Side-chain edits to a minibinder against a Brucella AAA domain protein

The starting design is a 66-residue minibinder that lays two helices against its target, an AAA domain protein from Brucella. All structures and binding outcomes described here come from computation rather than measurement.

Target sequence: MKKAQIKIFVGPHGTGKTEAAKQIAADLGIDCVVTDMTYRSGLDYAGLGIPEINPYFSAQAVAVLEDFDGATENAKRELMQYSGIIPSDNTYPPHTYILTTQAHGKRIAELPSSIVGGSDESLRGVIEGLLEKSGFDRELLKAAQEIRVFGSGEQ

Starting design: SEELEKEYKVADNLLKIFKKLKKKLSPEEAEELREIFEEVIKENLKKFMSEEEAEEEAKKMMKKVQ

Predicted starting complex, target first:
């Protein structure tokens, strides 16, 4: 069974993060479910969790979890269970989760796209360090297949 | 070795990036960023030396930029 995919889209407000996430779903020909995590209680409803991120309650889709750094610890834990990052008694169907954040967005957008003589791994390490300070779990950051930066000086 | 020399060059470039970014930061924000860059340099060097050696070397390199 294919594992869930986690992507993180980071940058200032209005830099196209959600639009890019919707385009990914459109390119796959499946629905895009968008929810704002900032005011979502992570406390599940009678043990069921947050329906918008629970793969058994949504059609197969790209789930866009906006402002994920503002999610409760319970909601973050539920995502990690659905993605297989932490153990669960259940096997979940694989979804694509796109977590958006503005955290450190301007600073991250100012990073160069590459280092002469270096690798993308070093710059990703800097981005992960900044995001961890904003409340992203280290295990989640390491599991993300892509961290995409929005609002850099790309032309 | 040649691979280690490349890692020092990568670290030097990381120091240049840090120096550029810290110019507009408060002392507290700059210290936070310094810790992040130091950790990245340490993790890169651990491929070639012990964790203790990598930690000391990363701290030494970060002292070059104030």
């Amino acid at each position: 069974m294919k594992k869930a995919q986690i992507k993180i889209f980071v940058g200032p407000h209005g830099t196209g993060k959600t639009e890019a996430a919707k385009q990914i779903a459109a390119d796959l020909g499946i629905d895009c479910v968008v929810t704002d995590m900032t005011y979502r209680s992570g406390l599940d409803y009678a043990g069921l969790g947050i329906p918008e991120i629970n793969p058994y309650f949504s059609a197969q889709a790209v789930a866009v979890l906006e402002d994920f750094d503002g999610a409760t610890e319970n909601a973050k834990r539920e995502l990690m269970q659905y993605s297989g990052i932490i153990p669960s008694d259940n096997t979940y169907p694989p979804h694509t989760y796109i977590l958006t954040t503005q955290a450190h967005g301007k600073r991250i957008a100012e990073l160069p796209s590459s280092i002469v003589g270096g690798s993308d791994e070093s710059l990703r390490g800097v981005i992960e360090g900044l995001l961890e300070k904003s409340g992203f779990d280290r295990e989640l950051l390491k599991a993300a297949q892509e961290i995409r930066v929005f609002g850099s000086g790309e032309q | 070795s040649e691979e280690l020399e490349k890692e020092y060059k990568v670290a030097d470039n990381l120091l240049k990036i840090f120096k550029k970014l810290k110019k507009k930061l408060s002392p507290e924000e700059a210290e936070e960023l310094r810790e992040i860059f130091e950790e990245v340099i340490k993790e890169n060097l651990k491929k070639f030396m012990s964790e203790e050696e990598a930690e000391e070397e990363a701290k030494k390199m970060m002292k070059k930029v104030q």

Residues numbered above 100 are the target's, and all others the binder's. In the first helix, Val10, Asn13, Leu14 and Ile17 meet the region around the target's Ile115–Ser119 loop. The second helix follows a target helix, with Ile36, Phe37 and Val40 gathered around Val126, Asn44 hydrogen-bonded to Ser122, and Glu35 paired with Lys133. Each trial edits the baseline, the best design so far.

The first trial, I36F, alters a residue that rests against the target's Val126, Gly129, Leu130 and Lys133. After this edit, the binder is predicted to hold on far more loosely than the baseline does, and the edit is dropped. No reliable pose emerges. Gly129 has no side chain, so the helices can approach closely here, probably too closely for an aromatic ring.

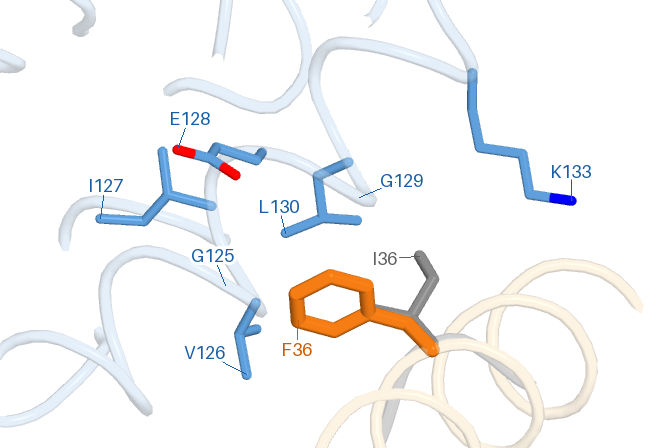
I36F, overlaid on the baseline pose near Val126, Gly129, Leu130 and Lys133, with the old side chain gray, the new one orange and target residues blue. Throughout, dashed lines are the polar contacts of just the one model drawn; only those that persist from model to model count as bonds in the text.

L14V/F37L shortens Leu14, which touches Ile115 and Ser122, and replaces Phe37, which touches Val126. Against the target, the pair makes for a much worse predicted binder and is discarded. The model cannot place the variant with confidence. Both side chains remain hydrophobic but shrink, so either may fall short of its partners.

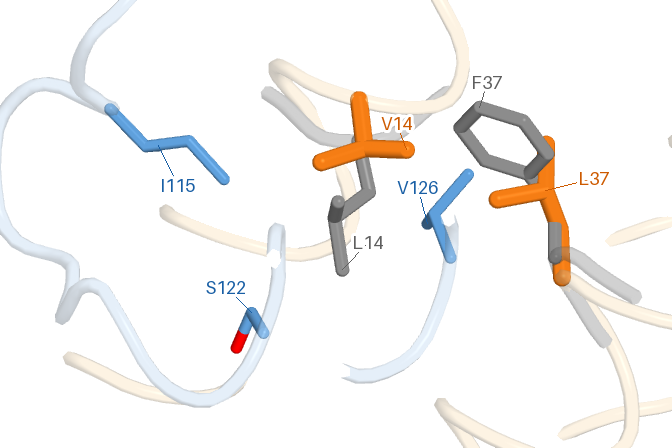
L14V/F37L, overlaid on the baseline pose beside Ile115, Ser122 and Val126.

L33W/F37A enlarges Leu33, which only grazes Arg107 and Leu130, and removes the Phe37 ring from Val126. On this prediction, binding would be much weaker, so the baseline stands. The pose is uncertain. Alanine may leave a hollow beside Val126, or tryptophan may crowd its neighbors.

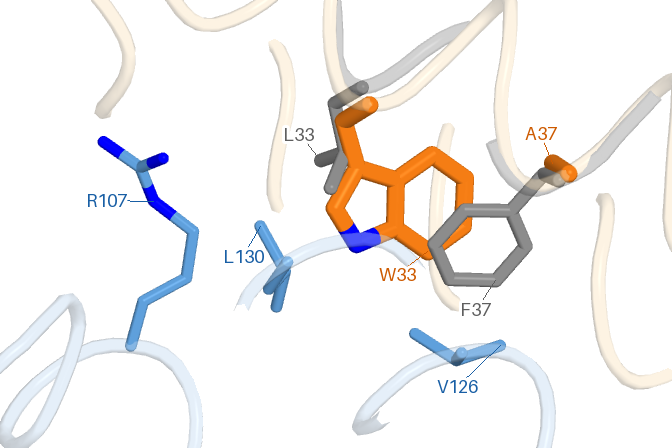
L33W/F37A, overlaid on the baseline pose with Arg107, Val126 and Leu130.

I17R/E29W replaces Ile17, which lies on Pro112 and Ile115, and Glu29, at the fringe of Arg107. Modelled in complex with the target, the variant is seemingly a far weaker binder and is set aside. Its position is unresolved. Arginine brings a long, charged chain to a nonpolar patch, while tryptophan removes an acid near Arg107; either could be costly.

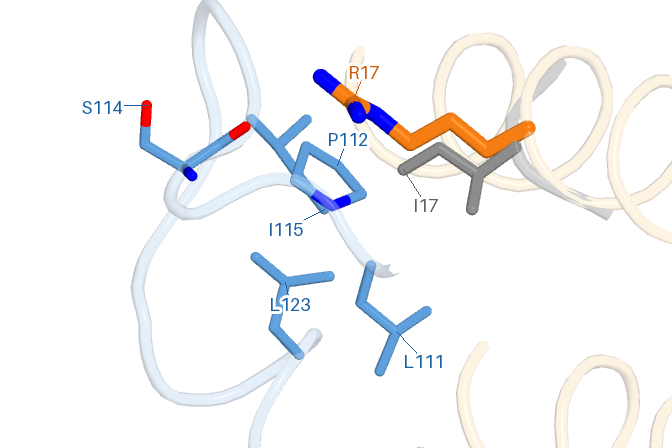
I17R, overlaid on the baseline pose near Leu111, Pro112 and Ile115.

L14F/E32W puts aromatic rings in place of Leu14, against Ile115 and Ser122, and Glu32, against Lys133. The binder is then expected to grip much more loosely, and neither edit is kept. No dependable contacts can be read. Added bulk may hold the helices off the target, and the lost charge near Lys133 may also matter.

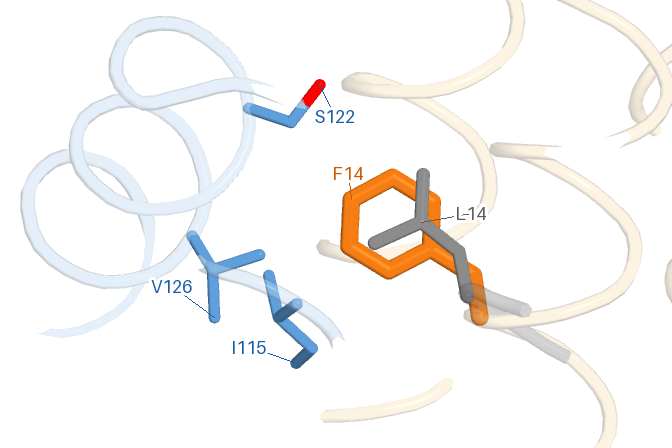
L14F beside Ile115, Ser122 and Val126.

K6M/N13G/V40F changes Lys6, which brushes Gly117; Asn13, which touches Ile115 and hydrogen-bonds to the Val116 backbone; and Val40, which sits on Ser122, Gly125 and Val126. The combination makes for a far worse binder in the model and is rejected. It finds no convincing pose. A ring facing Gly125 could clash, and glycine could loosen the first helix, but these effects are not separated.

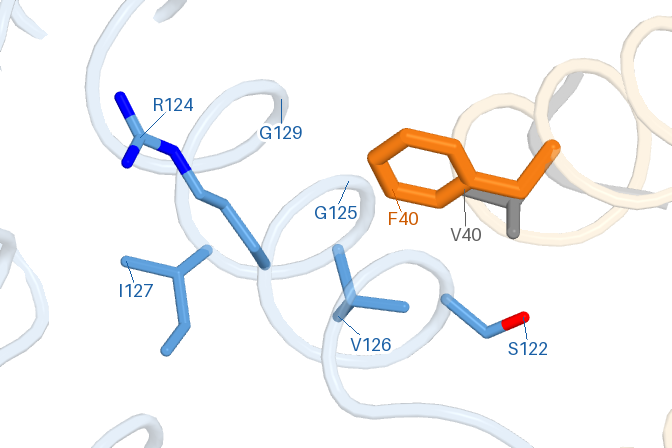
V40F, overlaid on the baseline pose against Ser122, Gly125 and Val126.

I17F/E35D/V40T alters Ile17 on Pro112 and Ile115, Glu35 in its salt bridge with Lys133, and Val40 beside Gly125. On this prediction, the edits would weaken binding greatly, and they go no further. With the pose in doubt, several explanations remain: phenylalanine adds bulk, aspartate shortens the reach toward Lys133, and threonine brings a hydroxyl into close packing.

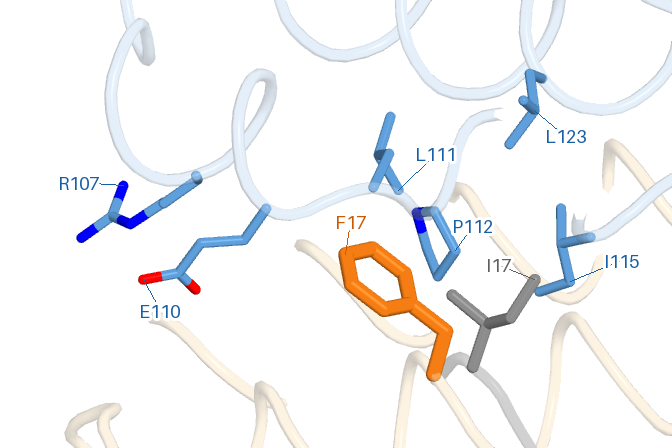
I17F among Leu111, Pro112 and Ile115.

E32K reverses the charge of a residue lying against Lys133. The modelled variant appears to be a much weaker binder, leaving the baseline unchanged. Although no trustworthy pose results, this edit stands alone, so the loss traces to position 32. Repulsion from the target's lysine is a likely cause.

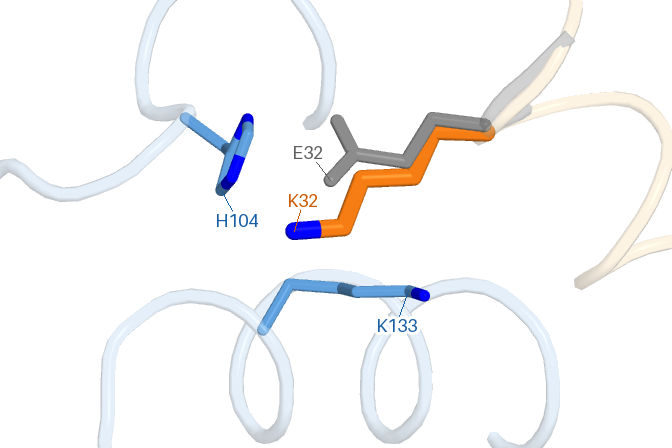
E32K, overlaid on the baseline pose with His104 and Lys133.

I17H/L33V replaces Ile17, on Pro112 and Ile115, and Leu33, just within reach of Arg107 and Leu130. After these edits, the predicted hold is far looser, and both are abandoned. The binder has no settled placement. Histidine's polar ring may fit the Ile115 patch poorly, while valine offers less reach and favors helices less than leucine.

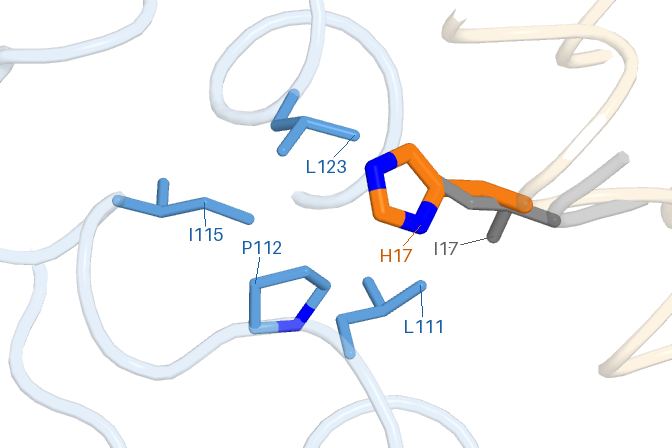
I17H near Leu111, Pro112 and Ile115.

L21F/L25I/F37N changes Leu21, marginally in contact with Arg107, Glu110 and Leu111; the loop residue Leu25, close to Arg107; and Phe37, on Val126. Together they make for a much poorer predicted binder and are not retained. The complex is poorly defined. A polar amide facing Val126 is a plausible liability, though the other edits may contribute.

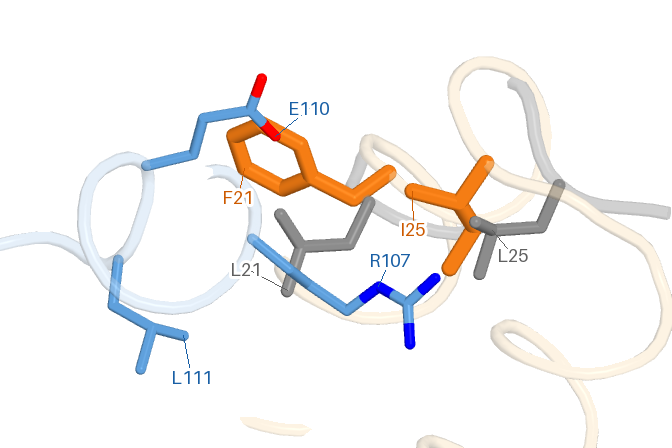
L21F/L25I, overlaid on the baseline pose beside Arg107, Glu110 and Leu111.

I36V trims one carbon from the side chain that meets Val126, Gly129, Leu130 and Lys133. On this prediction, binding would be stronger, and the variant becomes the baseline. Val36 keeps the same partners, and Leu33 now settles onto Leu130. Taken with I36F, this suggests a tight space where a smaller branched residue lets the helices seat better.

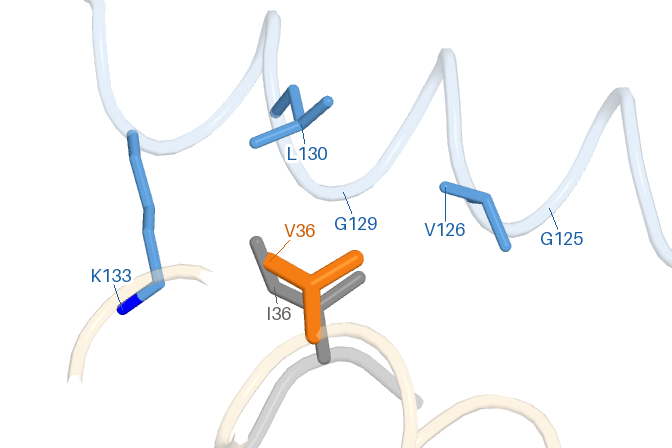
I36V against Val126, Gly129, Leu130 and Lys133.

L14Q/I17M replaces Leu14, on Ile115 and Ser122, and Ile17, on Pro112 and Ile115. In the modelled complex, this variant seems a far weaker binder, so the baseline keeps I36V alone. No clear pose is obtained. Glutamine makes a hydrophobic contact polar, and methionine may be too long for position 17.

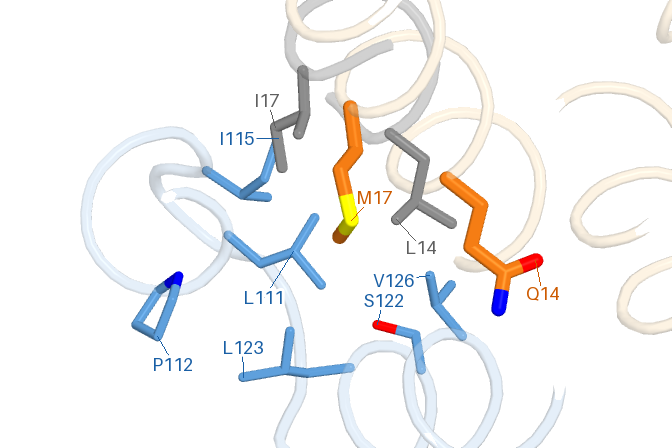
L14Q/I17M around Pro112, Ile115 and Ser122.

V10L/L14N lengthens Val10, which by now only skims Gly117, Gly118 and Ser122, and again takes Leu14 off Ile115 and Ser122. The binder is predicted to hold on much more loosely, and the pair is dropped. Its placement is unreliable. Asparagine probably covers Ile115 poorly, although an effect of Leu10 cannot be excluded.

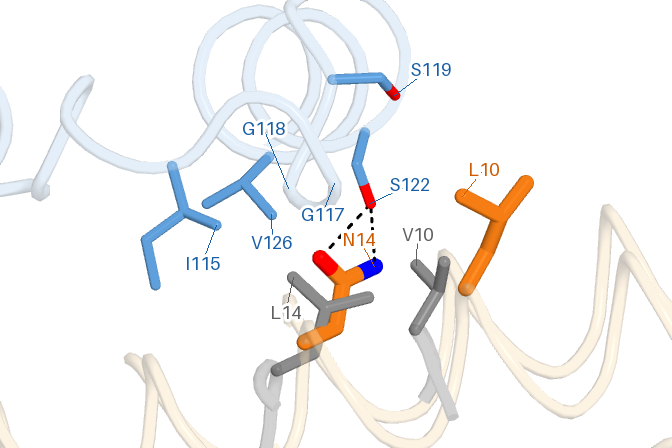
V10L/L14N beside Ile115, Gly118, Ser119 and Ser122.

L14Y/E35G/F37N removes Leu14 from Ile115 and Ser122, Glu35 from Lys133, and Phe37 from Val126. Against the target, this makes for a far worse computed binder, and the baseline remains. The model offers no firm pose. Hydrophobic packing is altered on both helices and a salt bridge is given up, so no single edit can be blamed.

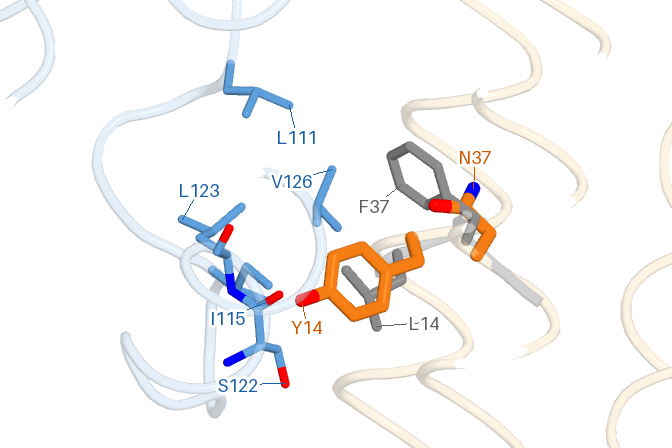
L14Y/F37N, overlaid on the baseline pose near Ile115, Ser122 and Val126.

V10E/N13A/I17A changes Val10, at the edge of Gly117, Gly118 and Ser122; Asn13, which touches Ile115 and bonds to the Val116 backbone; and Ile17, on Pro112 and Ile115. On this prediction, the edits would strengthen binding, and all three join the baseline. Glu10 lies against Gly118 and hydrogen-bonds to Ser119, including its backbone, and to Ser122. Ala13 scarcely reaches the loop, Ala17 rests on Ser114 and Ile115, and Leu21 gains contact with Ser114. The carboxylate may anchor the loop while the alanines allow a closer approach, but their separate contributions are unknown.

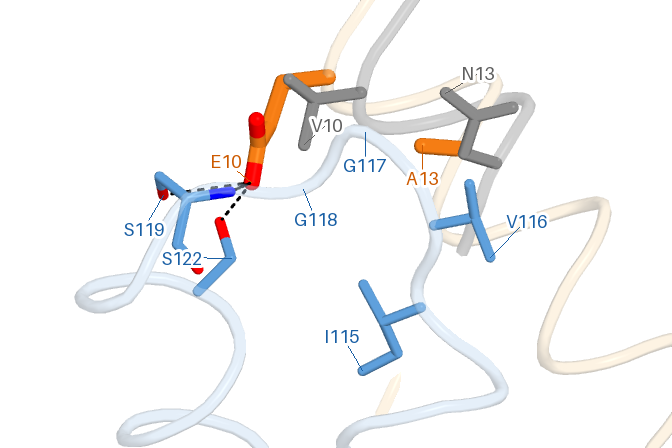
V10E/N13A along the target's Ile115–Ser119 loop and Ser122.

L25M/L33F replaces Leu25, which barely reaches Arg107, and Leu33, now resting on Leu130. Modelled with the target, the variant is seemingly a stronger binder and is adopted as the baseline. Met25 lies against Arg107, and Phe33 spans Arg107 and Leu130. The Lys24 backbone gains a hydrogen bond to Arg107 and Glu29 moves against it, while Glu32 loses a salt bridge it had made with that arginine. A flexible methionine and a flat ring both suit arginine's long chain and planar tip, so either or both may help.

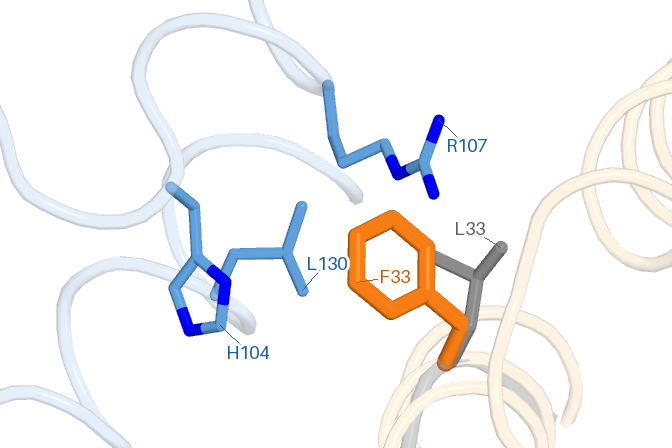
L33F with His104, Arg107 and Leu130.

L14Y/M25Y/V36I alters Leu14 on Ile115 and Ser122, Met25 on Arg107, and Val36 in the space around Gly129. After these edits, the expected hold is far looser, and none is carried forward. The pose cannot be trusted. Since the starting design accommodated Ile36, one or both bulky tyrosines seem the likelier source of so large a loss.

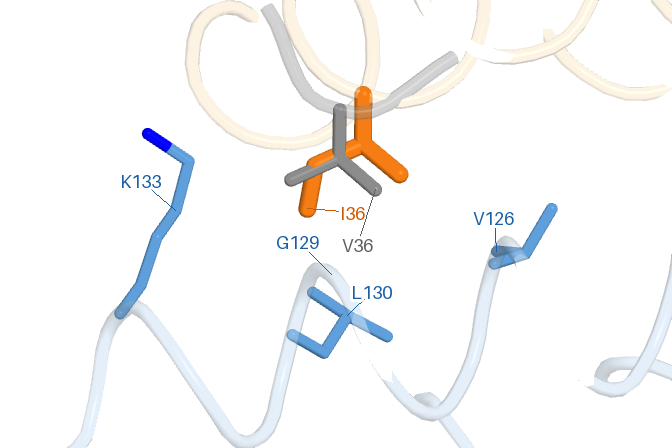
V36I against Val126, Gly129, Leu130 and Lys133.

E10M/F33W/E35K replaces Glu10, bonded to Ser119 and Ser122; Phe33, on Arg107 and Leu130; and Glu35, paired with Lys133. The set makes for a much worse predicted binder and is rejected. Met10 touches Ser119 without the hydrogen bonds, and Lys35 makes no lasting contact. Trp33 adds Ile108 and Leu111 to its partners, but this broader contact apparently cannot offset the lost polar interactions, and may itself be too bulky.

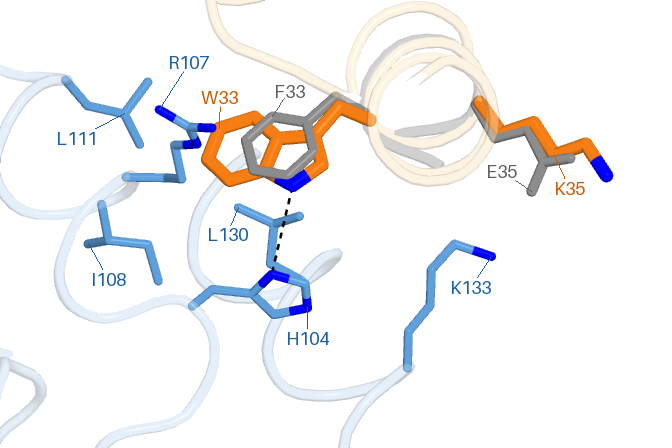
F33W/E35K with Arg107, Ile108, Leu111, Leu130 and Lys133.

The best design overall carries V10E/N13A/I17A/L25M/L33F/I36V. It is predicted to bind far better than the starting design, with a confidently modelled interface.

Final design: SEELEKEYKEADALLKAFKKLKKKMSPEEAEEFREVFEEVIKENLKKFMSEEEAEEEAKKMMKKVQ

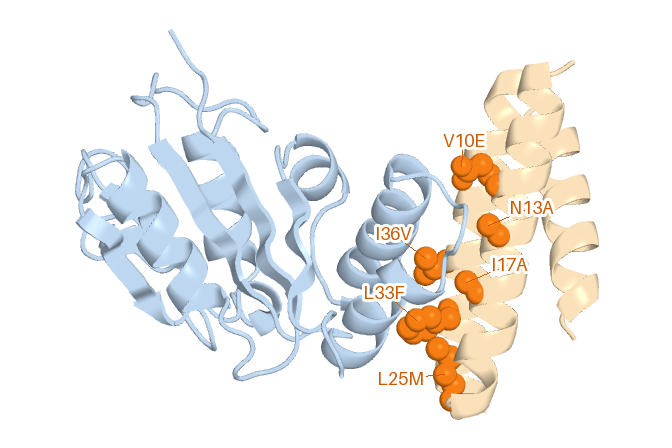
The final complex, with the target pale blue, the binder pale orange and side chains that differ from the start as orange spheres.

The predictions favor a closely fitted hydrophobic center: Leu14 on Ile115, Phe37 and Val40 on Val126, and a small branched valine at position 36 facing Gly129. Every variant replacing Leu14, Phe37 or Val40 fares much worse in the models, though always alongside other edits. Near the target's loop, the favored combination is a hydrogen-bonding glutamate at position 10 with alanines at 13 and 17. Around Arg107, it is methionine at 25 with phenylalanine at 33.

Complementary charges border this center in the final model, with Glu29 paired to Arg107, Glu35 to Lys133, Lys24 to Glu110 and Lys47 to Glu121, while Asn44 hydrogen-bonds to Ser122. The clearest things to avoid are an aromatic ring at position 36 and a positive charge at 32, near Lys133. Less directly, the predictions also disfavor large side chains at 17, polar or aromatic ones at 14, and loss of the ring at 37.